The target was a carboxymuconolactone decarboxylase-like domain-containing protein from Pseudomonadota.

Target sequence: MNKRELGEQRLKDVLGEKALEIINQRLGAISPDFANYIVEFTYGELYARRGLTDKSKELAAVTSLLAQHIFGLPLRSHFIGMINVGWQKEEIIELLIFLMNYLGAPTIVEAFVVLAETLKEAID

Starting minibinder sequence: GLARWYRDEGRSNTKIGIILLEIAETILQRDERNHREGSPAATPQNRAMLKSLARLLRGVAEEKLATGAVQLRIARELSS

All structures, and all effects of mutations on binding, were computed rather than measured.

## Step 1: I23F

Binder residue I23, in helix 1, rested against I93 and F112 of the target. With I23F, predicted affinity rose, and this variant became the working design. The phenylalanine kept both partners and also reached target K89, L115, A116 and L119, although binder S12 lost its hydrogen bond to target K120. The larger ring probably filled a mostly hydrophobic site that isoleucine had only partly covered.

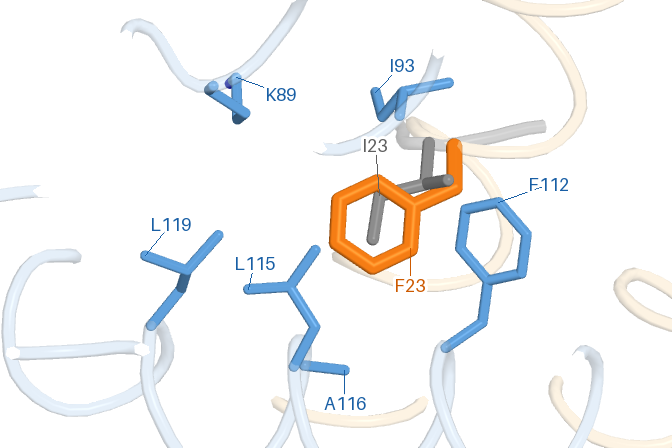
I23F is shown with the old side chain in gray, the new one in orange, and target K89, I93, F112, L115, A116 and L119 in blue. Throughout, dashed lines are the polar contacts of just the one model drawn; the text counts only contacts that most of the models share.

## Step 2: L20S

L20S replaced a helix 1 leucine that lay against target F112, V113 and A116. Computed binding went down, so L20 stayed. Serine only grazed those residues, and new contacts from binder R30 to target E90 and I93 did not compensate. A small polar side chain likely left this nonpolar patch poorly covered.

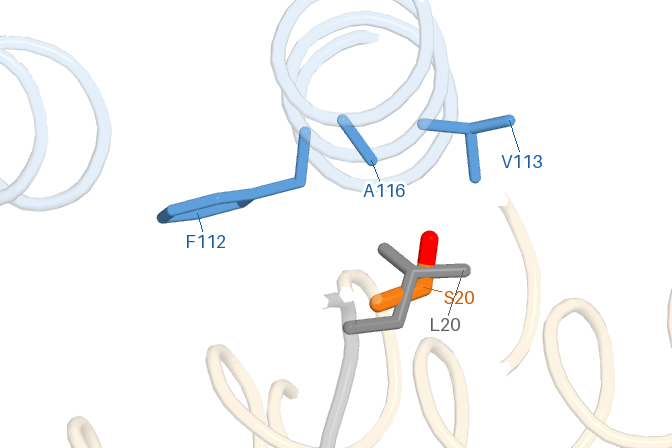
L20S is shown with target F112, V113 and A116.

## Step 3: R7Y

R7Y changed a helix 1 arginine that had no lasting contact with the target. The variant scored level with the working design and was not kept. Tyrosine found no partner either, which suggested that the position lay outside the interface.

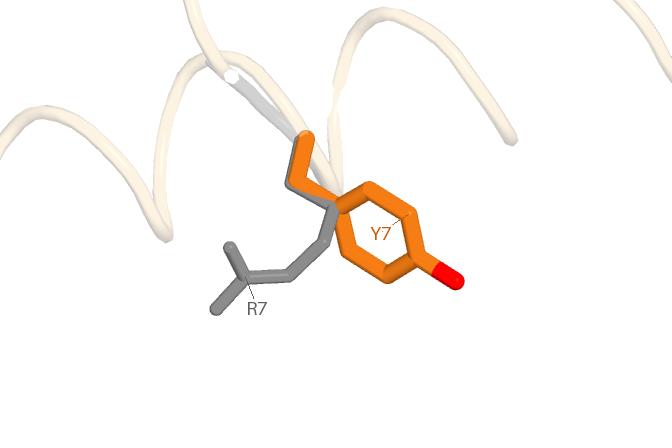
R7Y is shown, with no target residue near enough to draw.

## Step 4: F23Y/L50F

F23Y altered the binder ring seated among target residues including I93, F112 and L119, while L50F replaced a helix 2 leucine touching target I97. Predicted affinity fell sharply, and both mutations were dropped. F50 still met I97, but Y23 lost target K89 and L119. The added hydroxyl may have suited the hydrophobic site poorly, or the bulkier F50 may have shifted the fit; the two effects could not be separated.

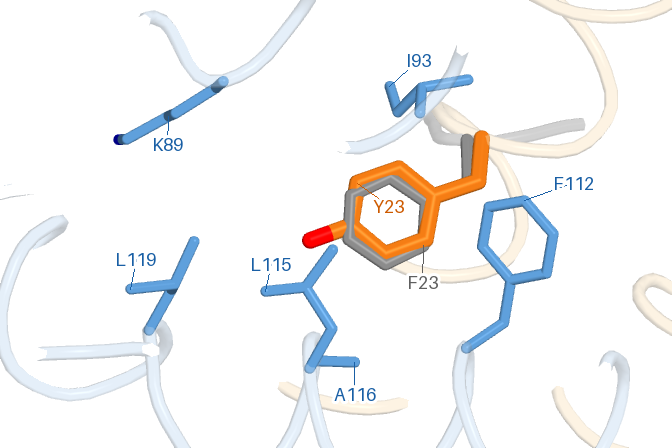
F23Y is shown among target K89, I93, F112, L115, A116 and L119.

## Step 5: L53R

In helix 2, L53R put arginine in place of a leucine that contacted target M100 and F112. This scored far below the working design, which retained L53. Arginine stayed against M100 but lost F112, while binder I27 and M49 lost their contacts with F112 and M100, respectively. Burying a charge against nonpolar side chains is costly, and here it probably disturbed the neighboring packing too.

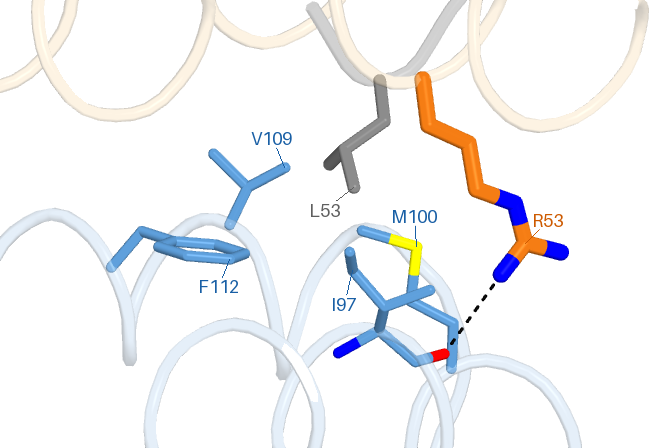
L53R is shown near target I97, M100, V109 and F112.

## Step 6: S12H/I16L

S12H/I16L changed neighboring turns of helix 1, where S12 touched target K120 and I16 touched target E117 and K120. The pair lowered computed binding and was set aside. H12 still met K120, whereas L16 kept E117 and traded K120 for target A116. Binder I19 also lost target L119 and I123, and binder F23 lost target K89. The new shapes may have changed how the helix sat, though neither mutation was tested alone.

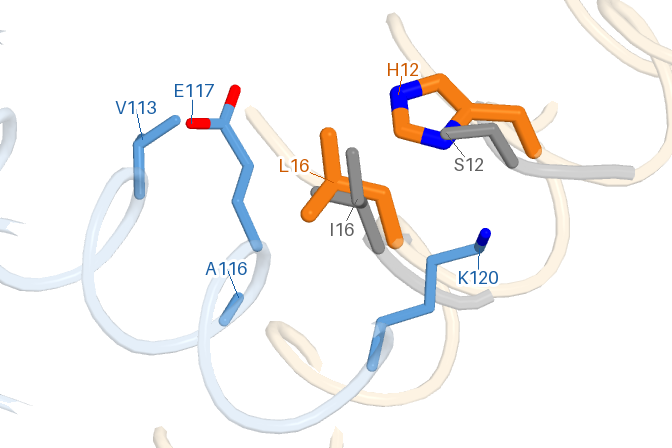
S12H/I16L is shown with target V113, A116, E117 and K120.

## Step 7: K15Y/L20N

K15Y/L20N replaced two helix 1 residues: K15, which leaned on target K120, and L20, which covered target F112, V113 and A116. A large fall in predicted affinity followed, and neither was carried forward. Y15 preserved the K120 contact, but N20 made only glancing contact with the leucine's former partners. As with serine, a polar residue at position 20 was a likely cause, although K15Y may have contributed.

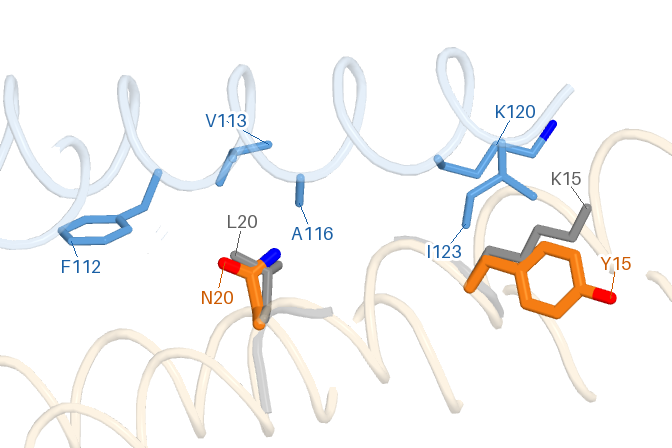
K15Y/L20N is shown with target F112, V113, A116, K120 and I123.

## Step 8: L20N/L50R

L20N again replaced the leucine facing target F112, V113 and A116, now with L50R at the helix 2 leucine beside target I97. Computed binding went down steeply, leaving the working design unchanged. N20 only skimmed its patch, and R50 gave up I97 for a salt bridge with target E94. The new ion pair apparently could not repay the lost hydrophobic packing, though each mutation's share remained unknown.

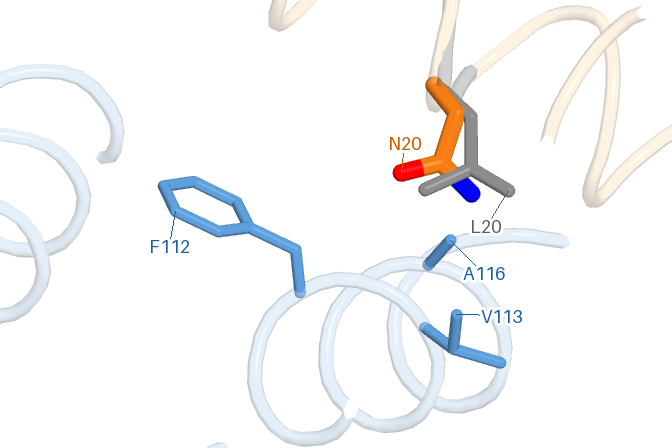
L20N is shown facing target F112, V113 and A116.

## Step 9: I19V/R30I

I19V shortened a helix 1 side chain that touched target A116, L119, K120 and I123, and R30I removed an arginine on the same helix that formed a salt bridge with target E94. Together they scored above the working design, and both were carried forward alongside I23F.

V19 retained A116 and I123, I30 lay against target E90 and E94, and binder R33 gained a salt bridge with E90. Isoleucine may have suited the nonpolar stems of the glutamates while R33 supplied the opposite charge. Neither mutation was isolated, so the gain could be credited only to the pair.

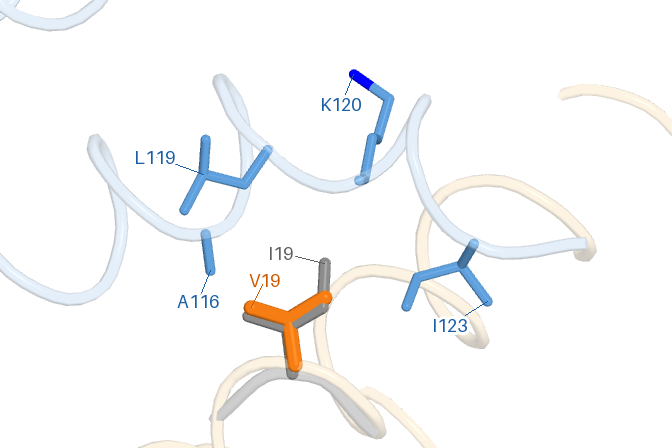
I19V is shown beside target A116, L119, K120 and I123.

## Step 10: I27P

I27P introduced proline into helix 1 where isoleucine had contacted target I93 and F112. Predicted affinity fell by a wide margin, so I27 remained. Proline held no stable contact with the target, and binder I30 and L57 lost target E90 and V109, respectively. Because proline lacks the backbone hydrogen needed for helical hydrogen bonding, it probably distorted the helix as well as removing a hydrophobic contact.

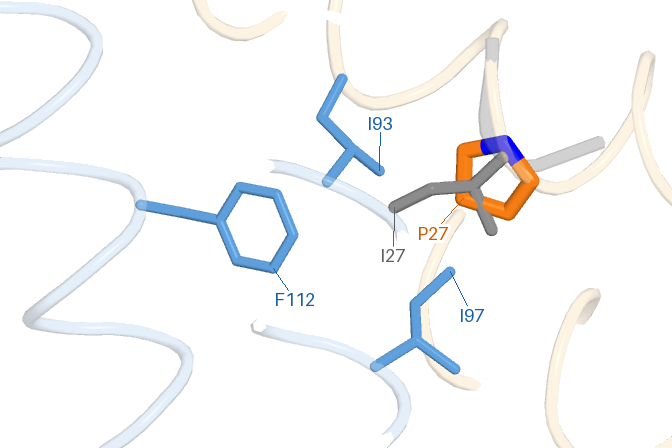
I27P is shown near target I93, I97 and F112.

## Step 11: H35A/R58I

H35A in helix 1 and R58I in helix 2 replaced residues that did not consistently touch the target. Computed binding held about steady, and the pair was not adopted. Neither new side chain engaged the target, the likely reason that such different chemistry mattered so little.

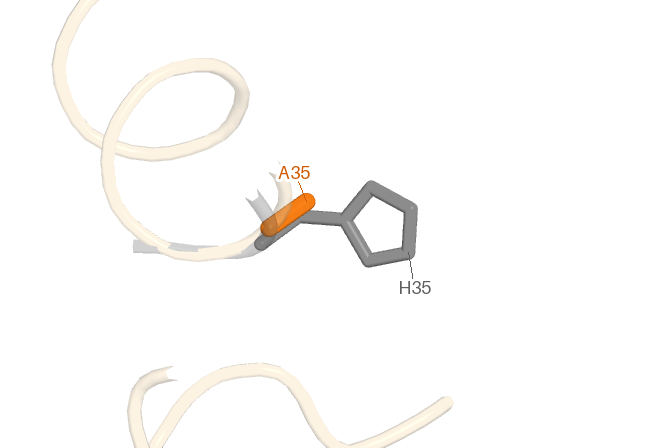
H35A is shown, with no target residue close enough to appear.

## Step 12: G1S

G1S changed the binder's first residue, a loop glycine without a regular target partner. Predicted affinity was essentially unchanged, and G1 stayed. Serine likewise made no lasting contact, consistent with a terminus away from the interface.

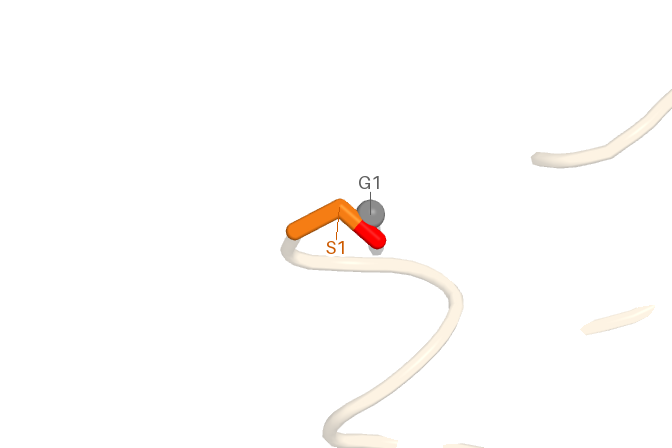
G1S is shown, with no target residue within drawing distance.

## Step 13: E22D

E22D shortened a helix 1 glutamate that only brushed target K89 and I123. The variant scored on a par with the working design and was not retained. D22 formed a salt bridge with K89, and binder K15 gained one with target D124. These pairs may have added little because exposed charges already interact well with water.

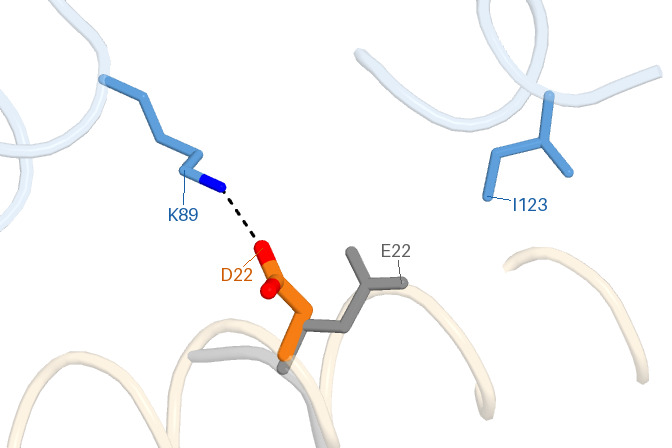
E22D is shown with target K89 and I123.

## Step 14: E22N/L53K

E22N neutralized the binder glutamate lying loosely by target K89 and I123, while L53K replaced the helix 2 leucine on target M100 and F112. Computed binding went far down, and both were discarded. N22 had no persistent partner, and K53 kept only M100. As with L53R, binder I27 lost F112 and binder M49 lost M100. That resemblance pointed to the charge at position 53, without excluding a part for E22N.

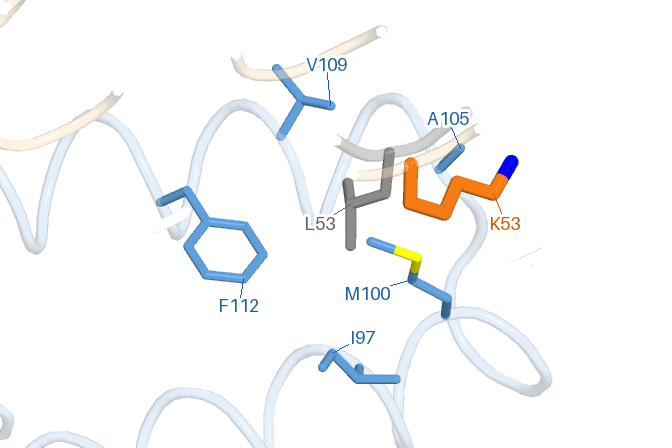
L53K is shown near target I97, M100, A105, V109 and F112.

## Step 15: F23W/K64S

F23W enlarged the binder ring surrounded by target K89, I93, F112, L115, A116 and L119, and K64S replaced a helix 2 lysine that scarcely reached target V113. The pair scored far below the working design and was rejected. W23 kept all the ring's partners except A116, and S64 made no lasting contact. These modest contact changes did not explain so large a fall. Tryptophan may have been too bulky for the site, but K64S was not tested separately.

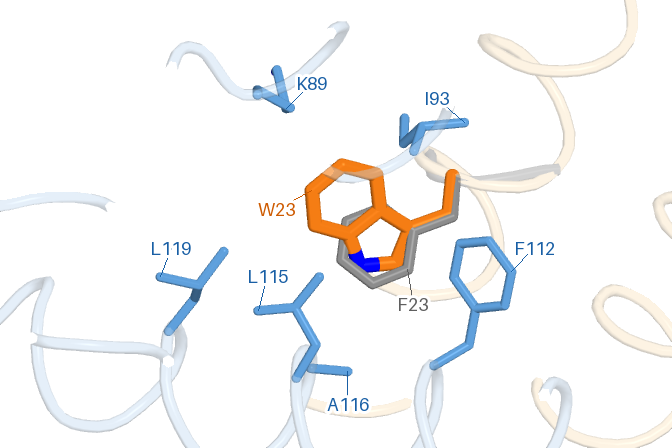
F23W is shown among target K89, I93, F112, L115, A116 and L119.

## Step 16: N34Y

N34Y replaced a helix 1 asparagine that had no stable hold on the target. Predicted affinity stayed about the same, and N34 was kept. Tyrosine formed a hydrogen bond with target E94, but at the rim of the interface such a bond probably offered little over one with water.

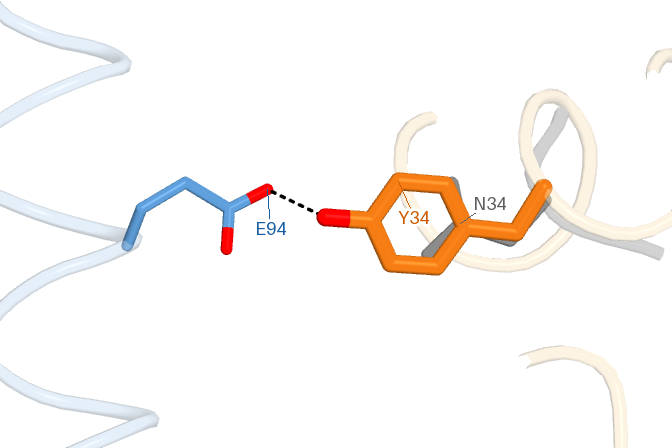
N34Y is shown beside target E94.

## The final design

The best design overall was I19V/I23F/R30I, from steps 1 and 9. It scored above the starting design, and its interface was predicted with confidence.

Final sequence: GLARWYRDEGRSNTKIGIVLLEFAETILQIDERNHREGSPAATPQNRAMLKSLARLLRGVAEEKLATGAVQLRIARELSS

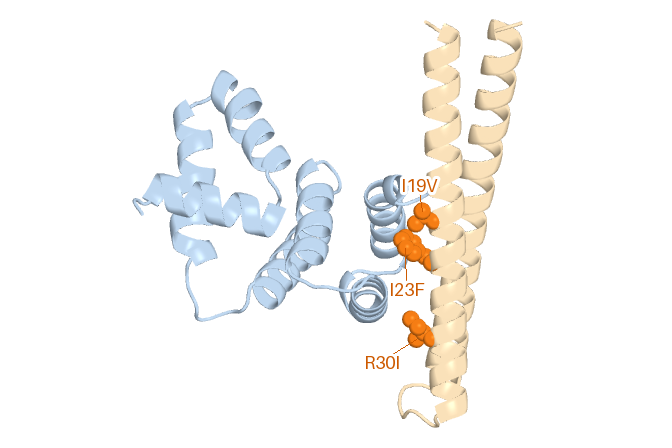
The final complex is shown with the target in pale blue, the binder in pale orange, and side chains that differ from the start as orange spheres.

## What the predictions favored

The predictions favored a hydrophobic face spanning both binder helices and centered on target F112. On helix 1, it comprised L20 against target F112, V113 and A116, F23 reaching from target I93 to L119, and I27 against I93 and F112. Phenylalanine was the best residue tried at position 23. On helix 2, L53 bridged target M100 and F112, and L50 covered target I97, although position 50 was only ever changed alongside another. Binder T26, M49, L56 and L57 completed the modelled face but were never varied.

At the edges, the predictions favored binder V19 and I30 as a pair, with I16 against target E117 and K120, and with binder K15 and R33 forming salt bridges to target E121 and E90, respectively. Extra polar contacts from binder positions 22 and 34 brought no clear predicted gain, nor did mutations away from the interface.

The predictions argued against small or polar residues at binder position 20, positive charge at 53 and proline at 27. On the less certain evidence of paired mutations, they also disfavored tyrosine or tryptophan at 23, phenylalanine or arginine at 50, and S12H/I16L.